# Side-chain replacements in a minibinder against SsrA-binding protein

The target is SsrA-binding protein from a bacterium of the candidate phyla, a protein that partners tmRNA in rescuing stalled ribosomes.

Target sequence: MQLITRNKRATFDYQIEKTYEAGIVLKGHEVKSIKTSHINIQDAVVRIDNHECRLYNMDIPLYEKTSPILVPYYQAKAKRKLLLNKREITRIASALDKPGMVLLALEVIVTKGGFIKIKLGLGKLYKKVEKKQILKEKDIKKQMDREVSAYKY

Starting binder sequence: SDENEGIREAAEELLEEQEKIAEEAGSKKAKKRLKRVKKRLKAGYERLAKNYPNASKEDAKEYMQGFVDQQ

The site spans target strands bearing Gly23, Ile24, Leu83 and Phe115, together with a helix bearing Gly28 and Val31. Target Lys32, Lys35, Lys81 and Lys117 add positive charge. All structures and outcomes here are computed predictions, unverified by experiment. Each candidate is compared with the parent sequence, the best design up to that point.

## The connecting loop and the chain ends

The predicted binding verdict on Tyr52Val in the binder is unfavorable. The loop tyrosine hydrogen-bonds to the backbone of target Gly23 and rests against Gly23, Leu83 and Leu84. Valine lacks both its reach and its hydroxyl, which may explain why the candidate cannot be placed reliably.

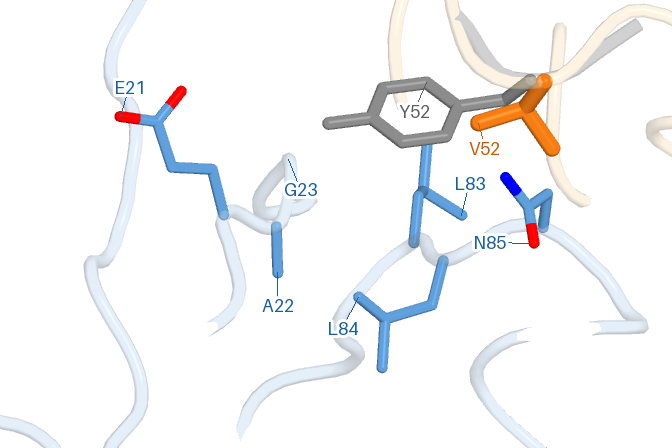
Tyr52Val, laid onto the parent pose near target Gly23, Leu83 and Leu84, with the old side chain gray, the new one orange and target residues blue. Dashes in these pictures mark polar contacts in a single prediction; some don't hold up in repeat predictions, and the text doesn't count them.

Per the model, Ser1Asp probably leaves affinity about the same. Neither residue makes a steady target contact. Binder Arg47 no longer lies close to the like charge of target Lys117, without evident benefit, and Ser1 stays.

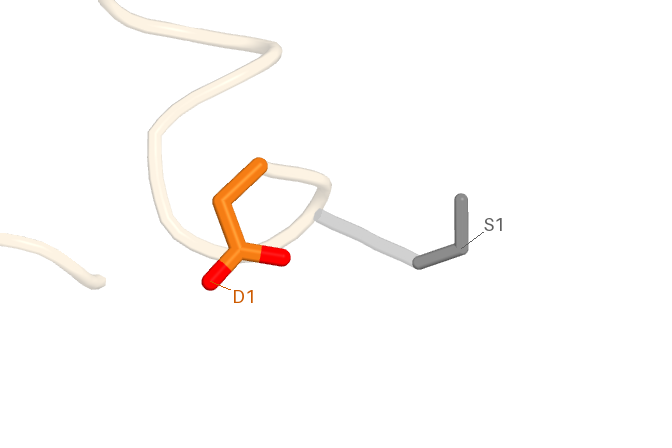
Ser1Asp, with the old binder laid onto the new pose and no target residue near enough to draw.

In this model, Gln70Ala appears to leave the binder far better at binding. Glutamine, late in helix 3, touches target Lys32 and hydrogen-bonds to Lys35, whereas alanine nestles against Gly28, Val31 and Lys32. A close nonpolar fit seems to outweigh losing that hydrogen bond and another from the backbone of binder Gln71 to target Lys32. Ala70 enters the parent sequence.

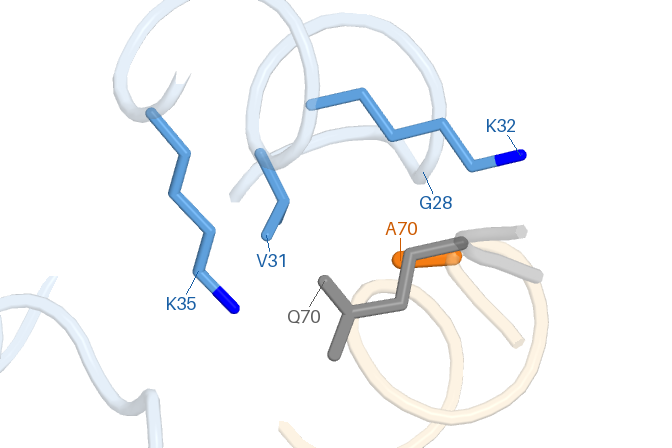
Gln70Ala beside target Gly28, Val31, Lys32 and Lys35.

## The strand surface and its margins

For Leu48Asn with Phe67Ile, the predicted consequence is much weaker binding. In the parent sequence, Leu48 grazes target Leu83, and Phe67 lies against target Gly114 and Phe115. The candidate has no dependable docked arrangement, and the loss cannot be assigned to either replacement.

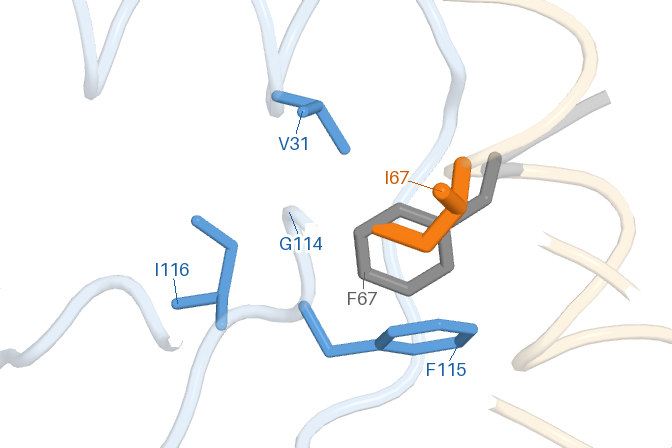
Phe67Ile near target Val31, Gly114, Phe115 and Ile116.

With Asn54Trp, computed affinity falls sharply. The loop asparagine only brushes target Lys86, yet with tryptophan the binder's position becomes uncertain. So slight a contact does not explain the result, although the bulky ring may disturb the loop that carries binder Tyr52.

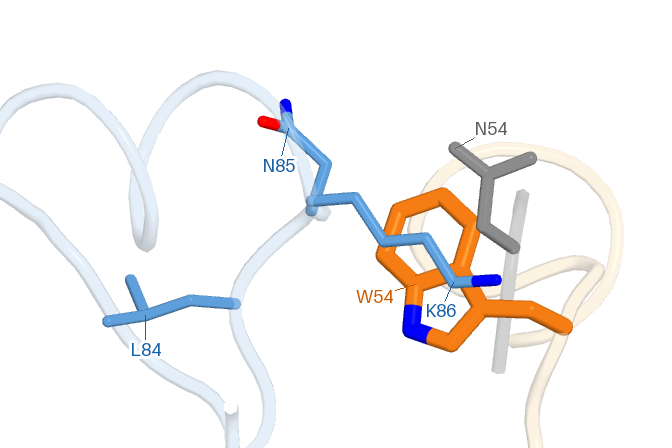
Asn54Trp near target Leu84, Asn85 and Lys86.

In the Tyr63Ala variant, modelled recognition of the target is far poorer. This helix 3 tyrosine covers target Ile24, Leu83 and Phe115, and no convincing complex forms with alanine. A methyl group is presumably too small to span that hydrophobic patch.

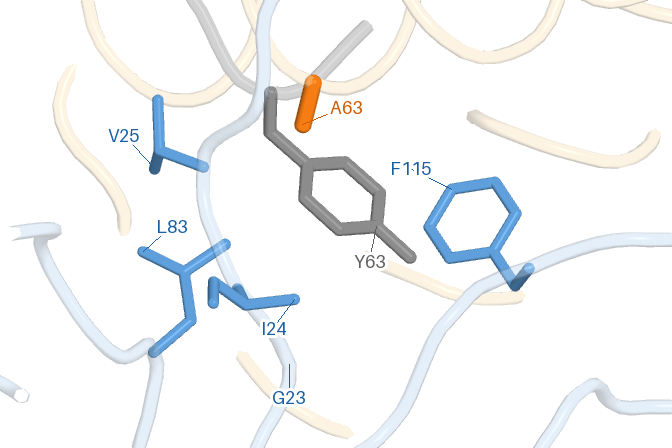
Tyr63Ala over target Ile24, Leu83 and Phe115.

The computed verdict on Asn51Tyr with Ala70Leu is much worse binding. Binder Asn51, in helix 2, scarcely reaches target Asn85, while Ala70 fits against the target helix. With both enlarged, the binder finds no reliable placement. Crowding is plausible, but either position could be responsible.

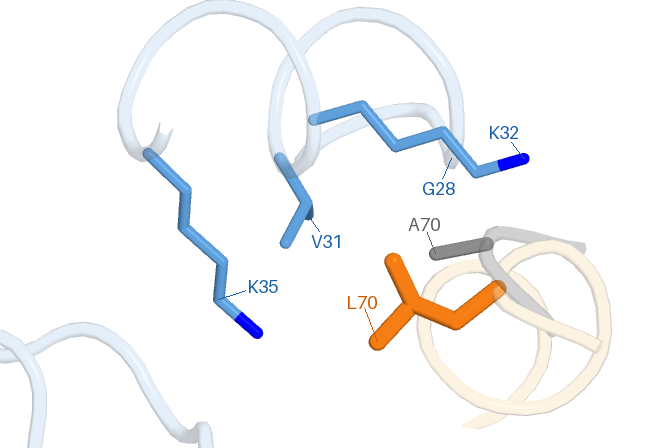
Ala70Leu beside target Gly28, Val31, Lys32 and Lys35.

Per the model, Ala43Ile probably lowers affinity greatly. Both residues meet target Phe115 from helix 2, but binder Arg47 loses its packing against target Lys117, and binder Tyr63 loses target Ile24. The branched side chain may prop the surfaces apart, keeping its own contact at the expense of others.

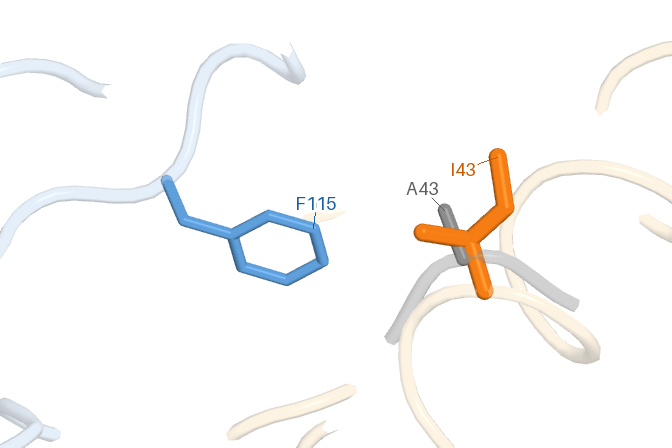
Ala43Ile against target Phe115.

In this model, Phe67Lys appears to leave the binder worse at binding. Lysine keeps the contact with target Phe115, gives up Gly114 and hydrogen-bonds to the backbone of Gly113. It also brings positive charge close to target Lys35, a repulsion that may outweigh the new bond.

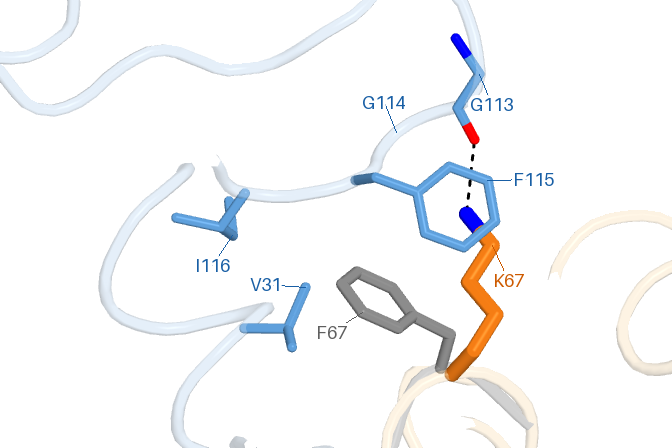
Phe67Lys near target Gly113, Gly114 and Phe115.

For Tyr63Ser with Ala70Val, the expected consequence is a large loss of binding. The parent residues touch the target's strands and helix respectively, while the candidate yields no trustworthy complex. The earlier Tyr63Ala result suggests that losing the ring could suffice, so valine cannot be judged separately.

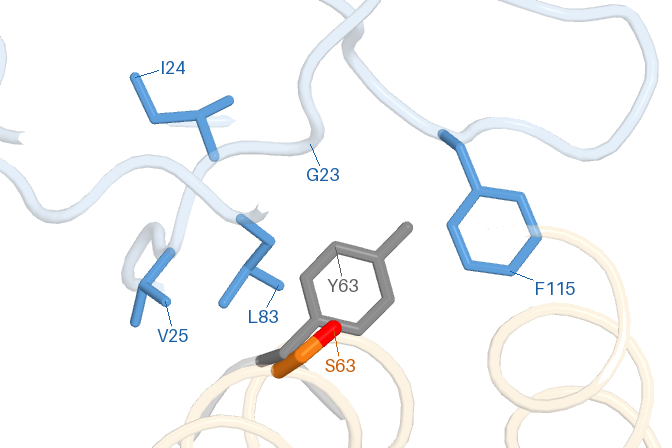
Tyr63Ser over target Ile24, Leu83 and Phe115.

With Asp69Tyr, predicted affinity drops steeply. Either side chain only skims target Gly28, but binder Glu62 loses its salt bridge to target Lys81. Removing an acid near a lysine-rich surface may contribute, though the local contacts do not account for so large an effect.

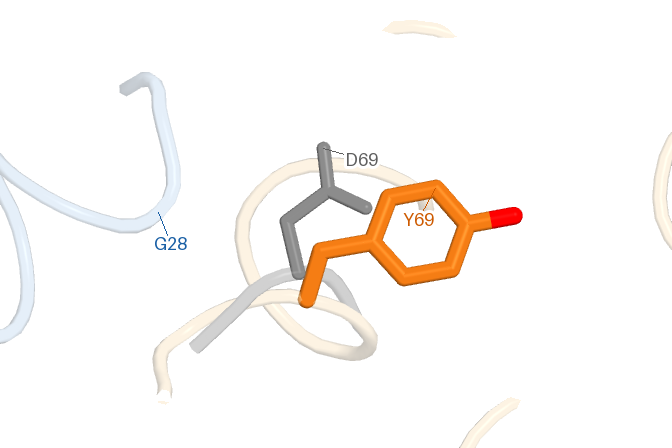
Asp69Tyr near target Gly28.

In the Phe67Asn variant, recognition of the target is predicted to be better. Asparagine still lies against target Phe115, though no longer against Gly114, and binder Glu62 trades its salt bridge with target Lys81 for contact with Val25. A compact, neutral side chain may let helix 3 settle without the charge that lysine brings. Asn67 joins Ala70 in the parent sequence.

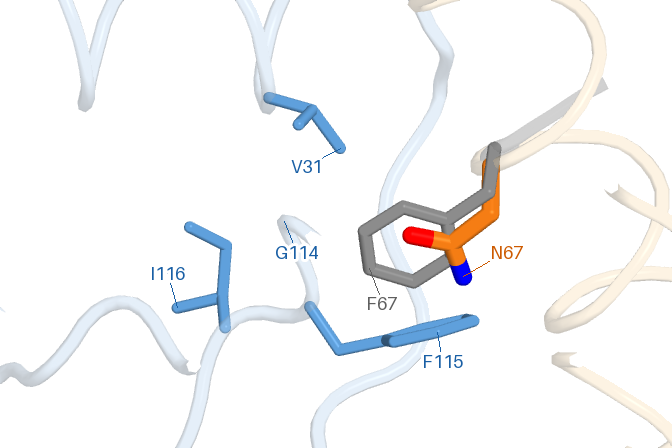
Phe67Asn near target Val31, Gly114 and Phe115.

## Around target Lys117 and Lys81

The modelled verdict on Arg47Glu with Asp69Ala is weaker binding. Binder Arg47 leans on target Phe115 and Lys117 despite sharing the lysine's charge, and glutamate turns that repulsion into a salt bridge. Binder Tyr52 gains hydrogen bonds to target Lys117 and the Glu21 backbone, while position 69 remains peripheral. However, binder Arg40 and Ala43 lose target Phe115, and binder Ala70 loses target Gly28. Lost packing may outweigh the polar gains, and either replacement could be the cause.

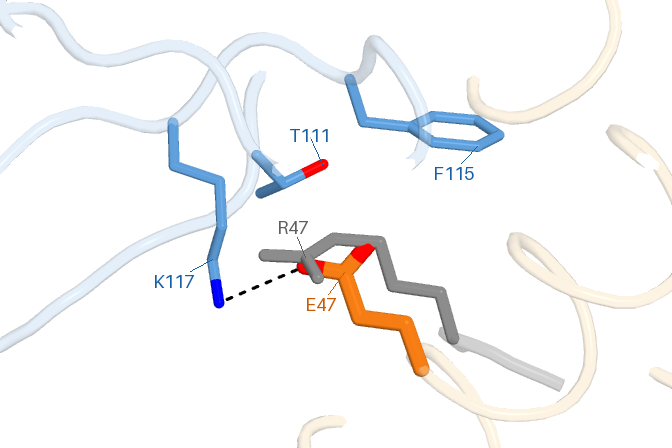
Arg47Glu near target Thr111, Phe115 and Lys117.

Per the model, Arg40Val with Arg47Asp probably boosts affinity. Binder Val40 retains arginine's contact with target Phe115 but not its hydrogen bond to the Gly113 backbone. Binder Asp47 forms a salt bridge with target Lys117, which also gains a hydrogen bond with binder Tyr52. Binder Ala43 shifts from target Phe115 to Gly113, and binder Asp59 meets target Leu83. Better charge matching is a plausible explanation, although neither replacement is tested alone. Both enter the parent sequence.

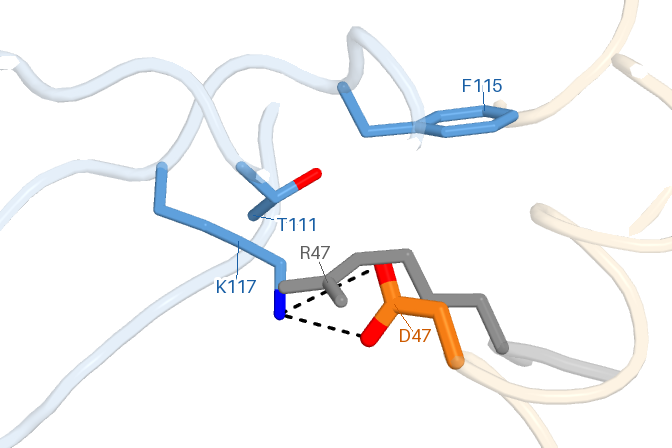
Arg47Asp near target Thr111, Phe115 and Lys117.

In this model, Glu62Ala appears to leave the binder no better or worse at binding. Alanine keeps the contact with target Val25 but cannot form the salt bridge to Lys81 that glutamate makes in the current parent sequence. That bridge seems dispensable, perhaps because binder Asp59 pairs with the same lysine. Glu62 stays.

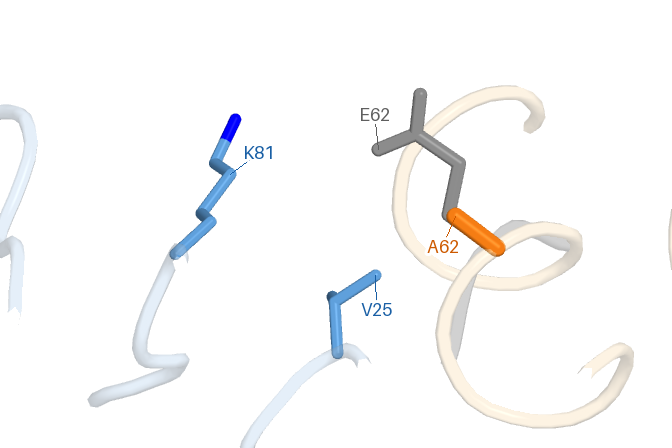
Glu62Ala near target Val25 and Lys81.

## The target helix and neighboring Phe115

For Ala70Trp, the predicted consequence is that binding worsens. Alanine touches target Gly28, Val31 and Lys32, whereas tryptophan keeps only Lys32. Binder Asp59 gains packing against target Lys81, but binder Ala43, Glu62 and Asn67 lose contacts with target Gly113, Lys81 and Val31 respectively. The indole is probably too large for this spot.

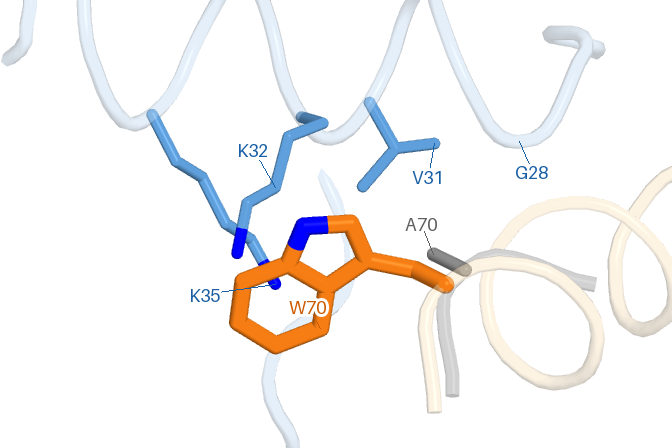
Ala70Trp beside target Gly28, Val31, Lys32 and Lys35.

With Gly44Arg and Ala70Leu together, expected affinity falls far. Leucine preserves alanine's three contacts, while arginine presses on target Phe115, which glycine hardly reaches. Binder Ala43 and Asp47 also move onto that ring as binder Val40 leaves it, and binder Tyr63 replaces Glu62 against target Val25. This suggests crowding along helix 2, but leucine may share responsibility.

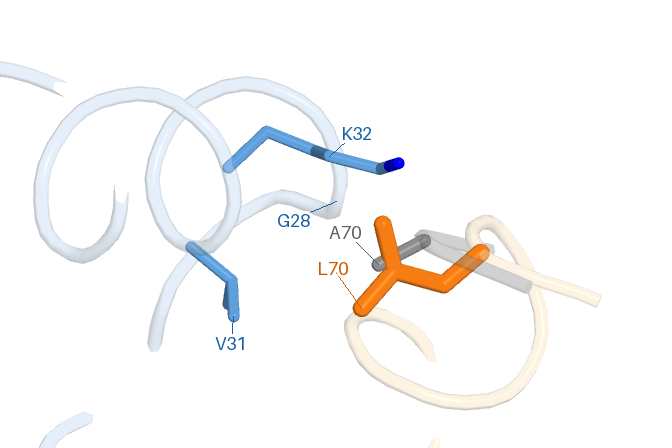
Ala70Leu beside target Gly28, Val31 and Lys32.

In the Ala70Ile variant, computed recognition is about unchanged. Isoleucine meets target Gly28, Val31 and Lys32 as alanine does, although binder Ala43 loses target Gly113 and binder Asn67 loses target Val31. The position apparently tolerates some aliphatic bulk without profiting from it, and Ala70 stays.

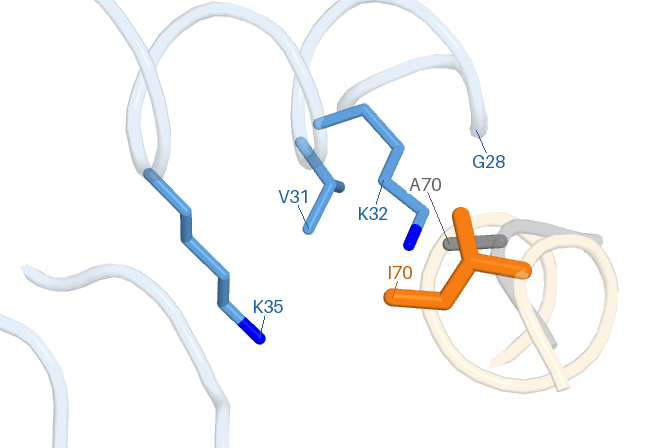
Ala70Ile beside target Gly28, Val31, Lys32 and Lys35.

## The whole interface

The best design carries Arg40Val, Arg47Asp, Phe67Asn and Gln70Ala. It is predicted to bind far better than the starting binder, with a confidently modelled interface.

Final binder sequence: SDENEGIREAAEELLEEQEKIAEEAGSKKAKKRLKRVKKVLKAGYEDLAKNYPNASKEDAKEYMQGNVDAQ

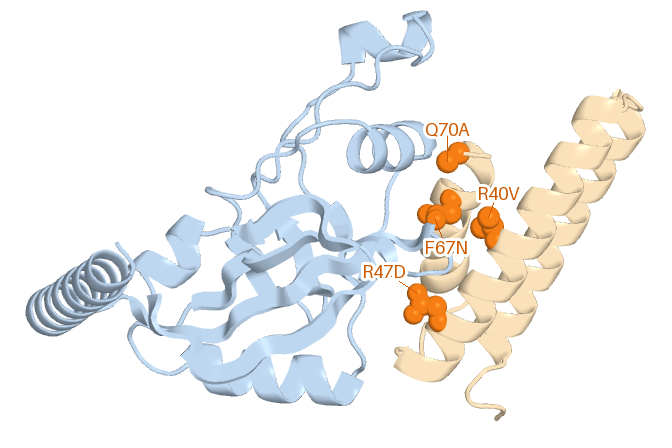
The final complex, with the target pale blue, the binder pale orange and side chains that differ from the start as orange spheres.

The predictions favor two binder tyrosines as anchors: Tyr52 against target Gly23, Leu83 and Leu84, and Tyr63 across target Ile24, Leu83 and Phe115. Against the target helix, they favor alanine at binder position 70 and tolerate isoleucine. At position 67 they prefer a small neutral amide, which in the final complex touches target Val31 and Phe115 and hydrogen-bonds to the Gly114 backbone. Binder Val40 and Asp47 are favored as a pair, facing target Phe115 and Lys117, while the acid at position 62 appears optional.

The predictions disfavor shrinking either tyrosine, placing lysine at binder position 67 or tryptophan at 70, and adding bulk at 43, 54, 69 or possibly 44. They also suggest that a new salt bridge or hydrogen bond should be weighed against any packing lost elsewhere.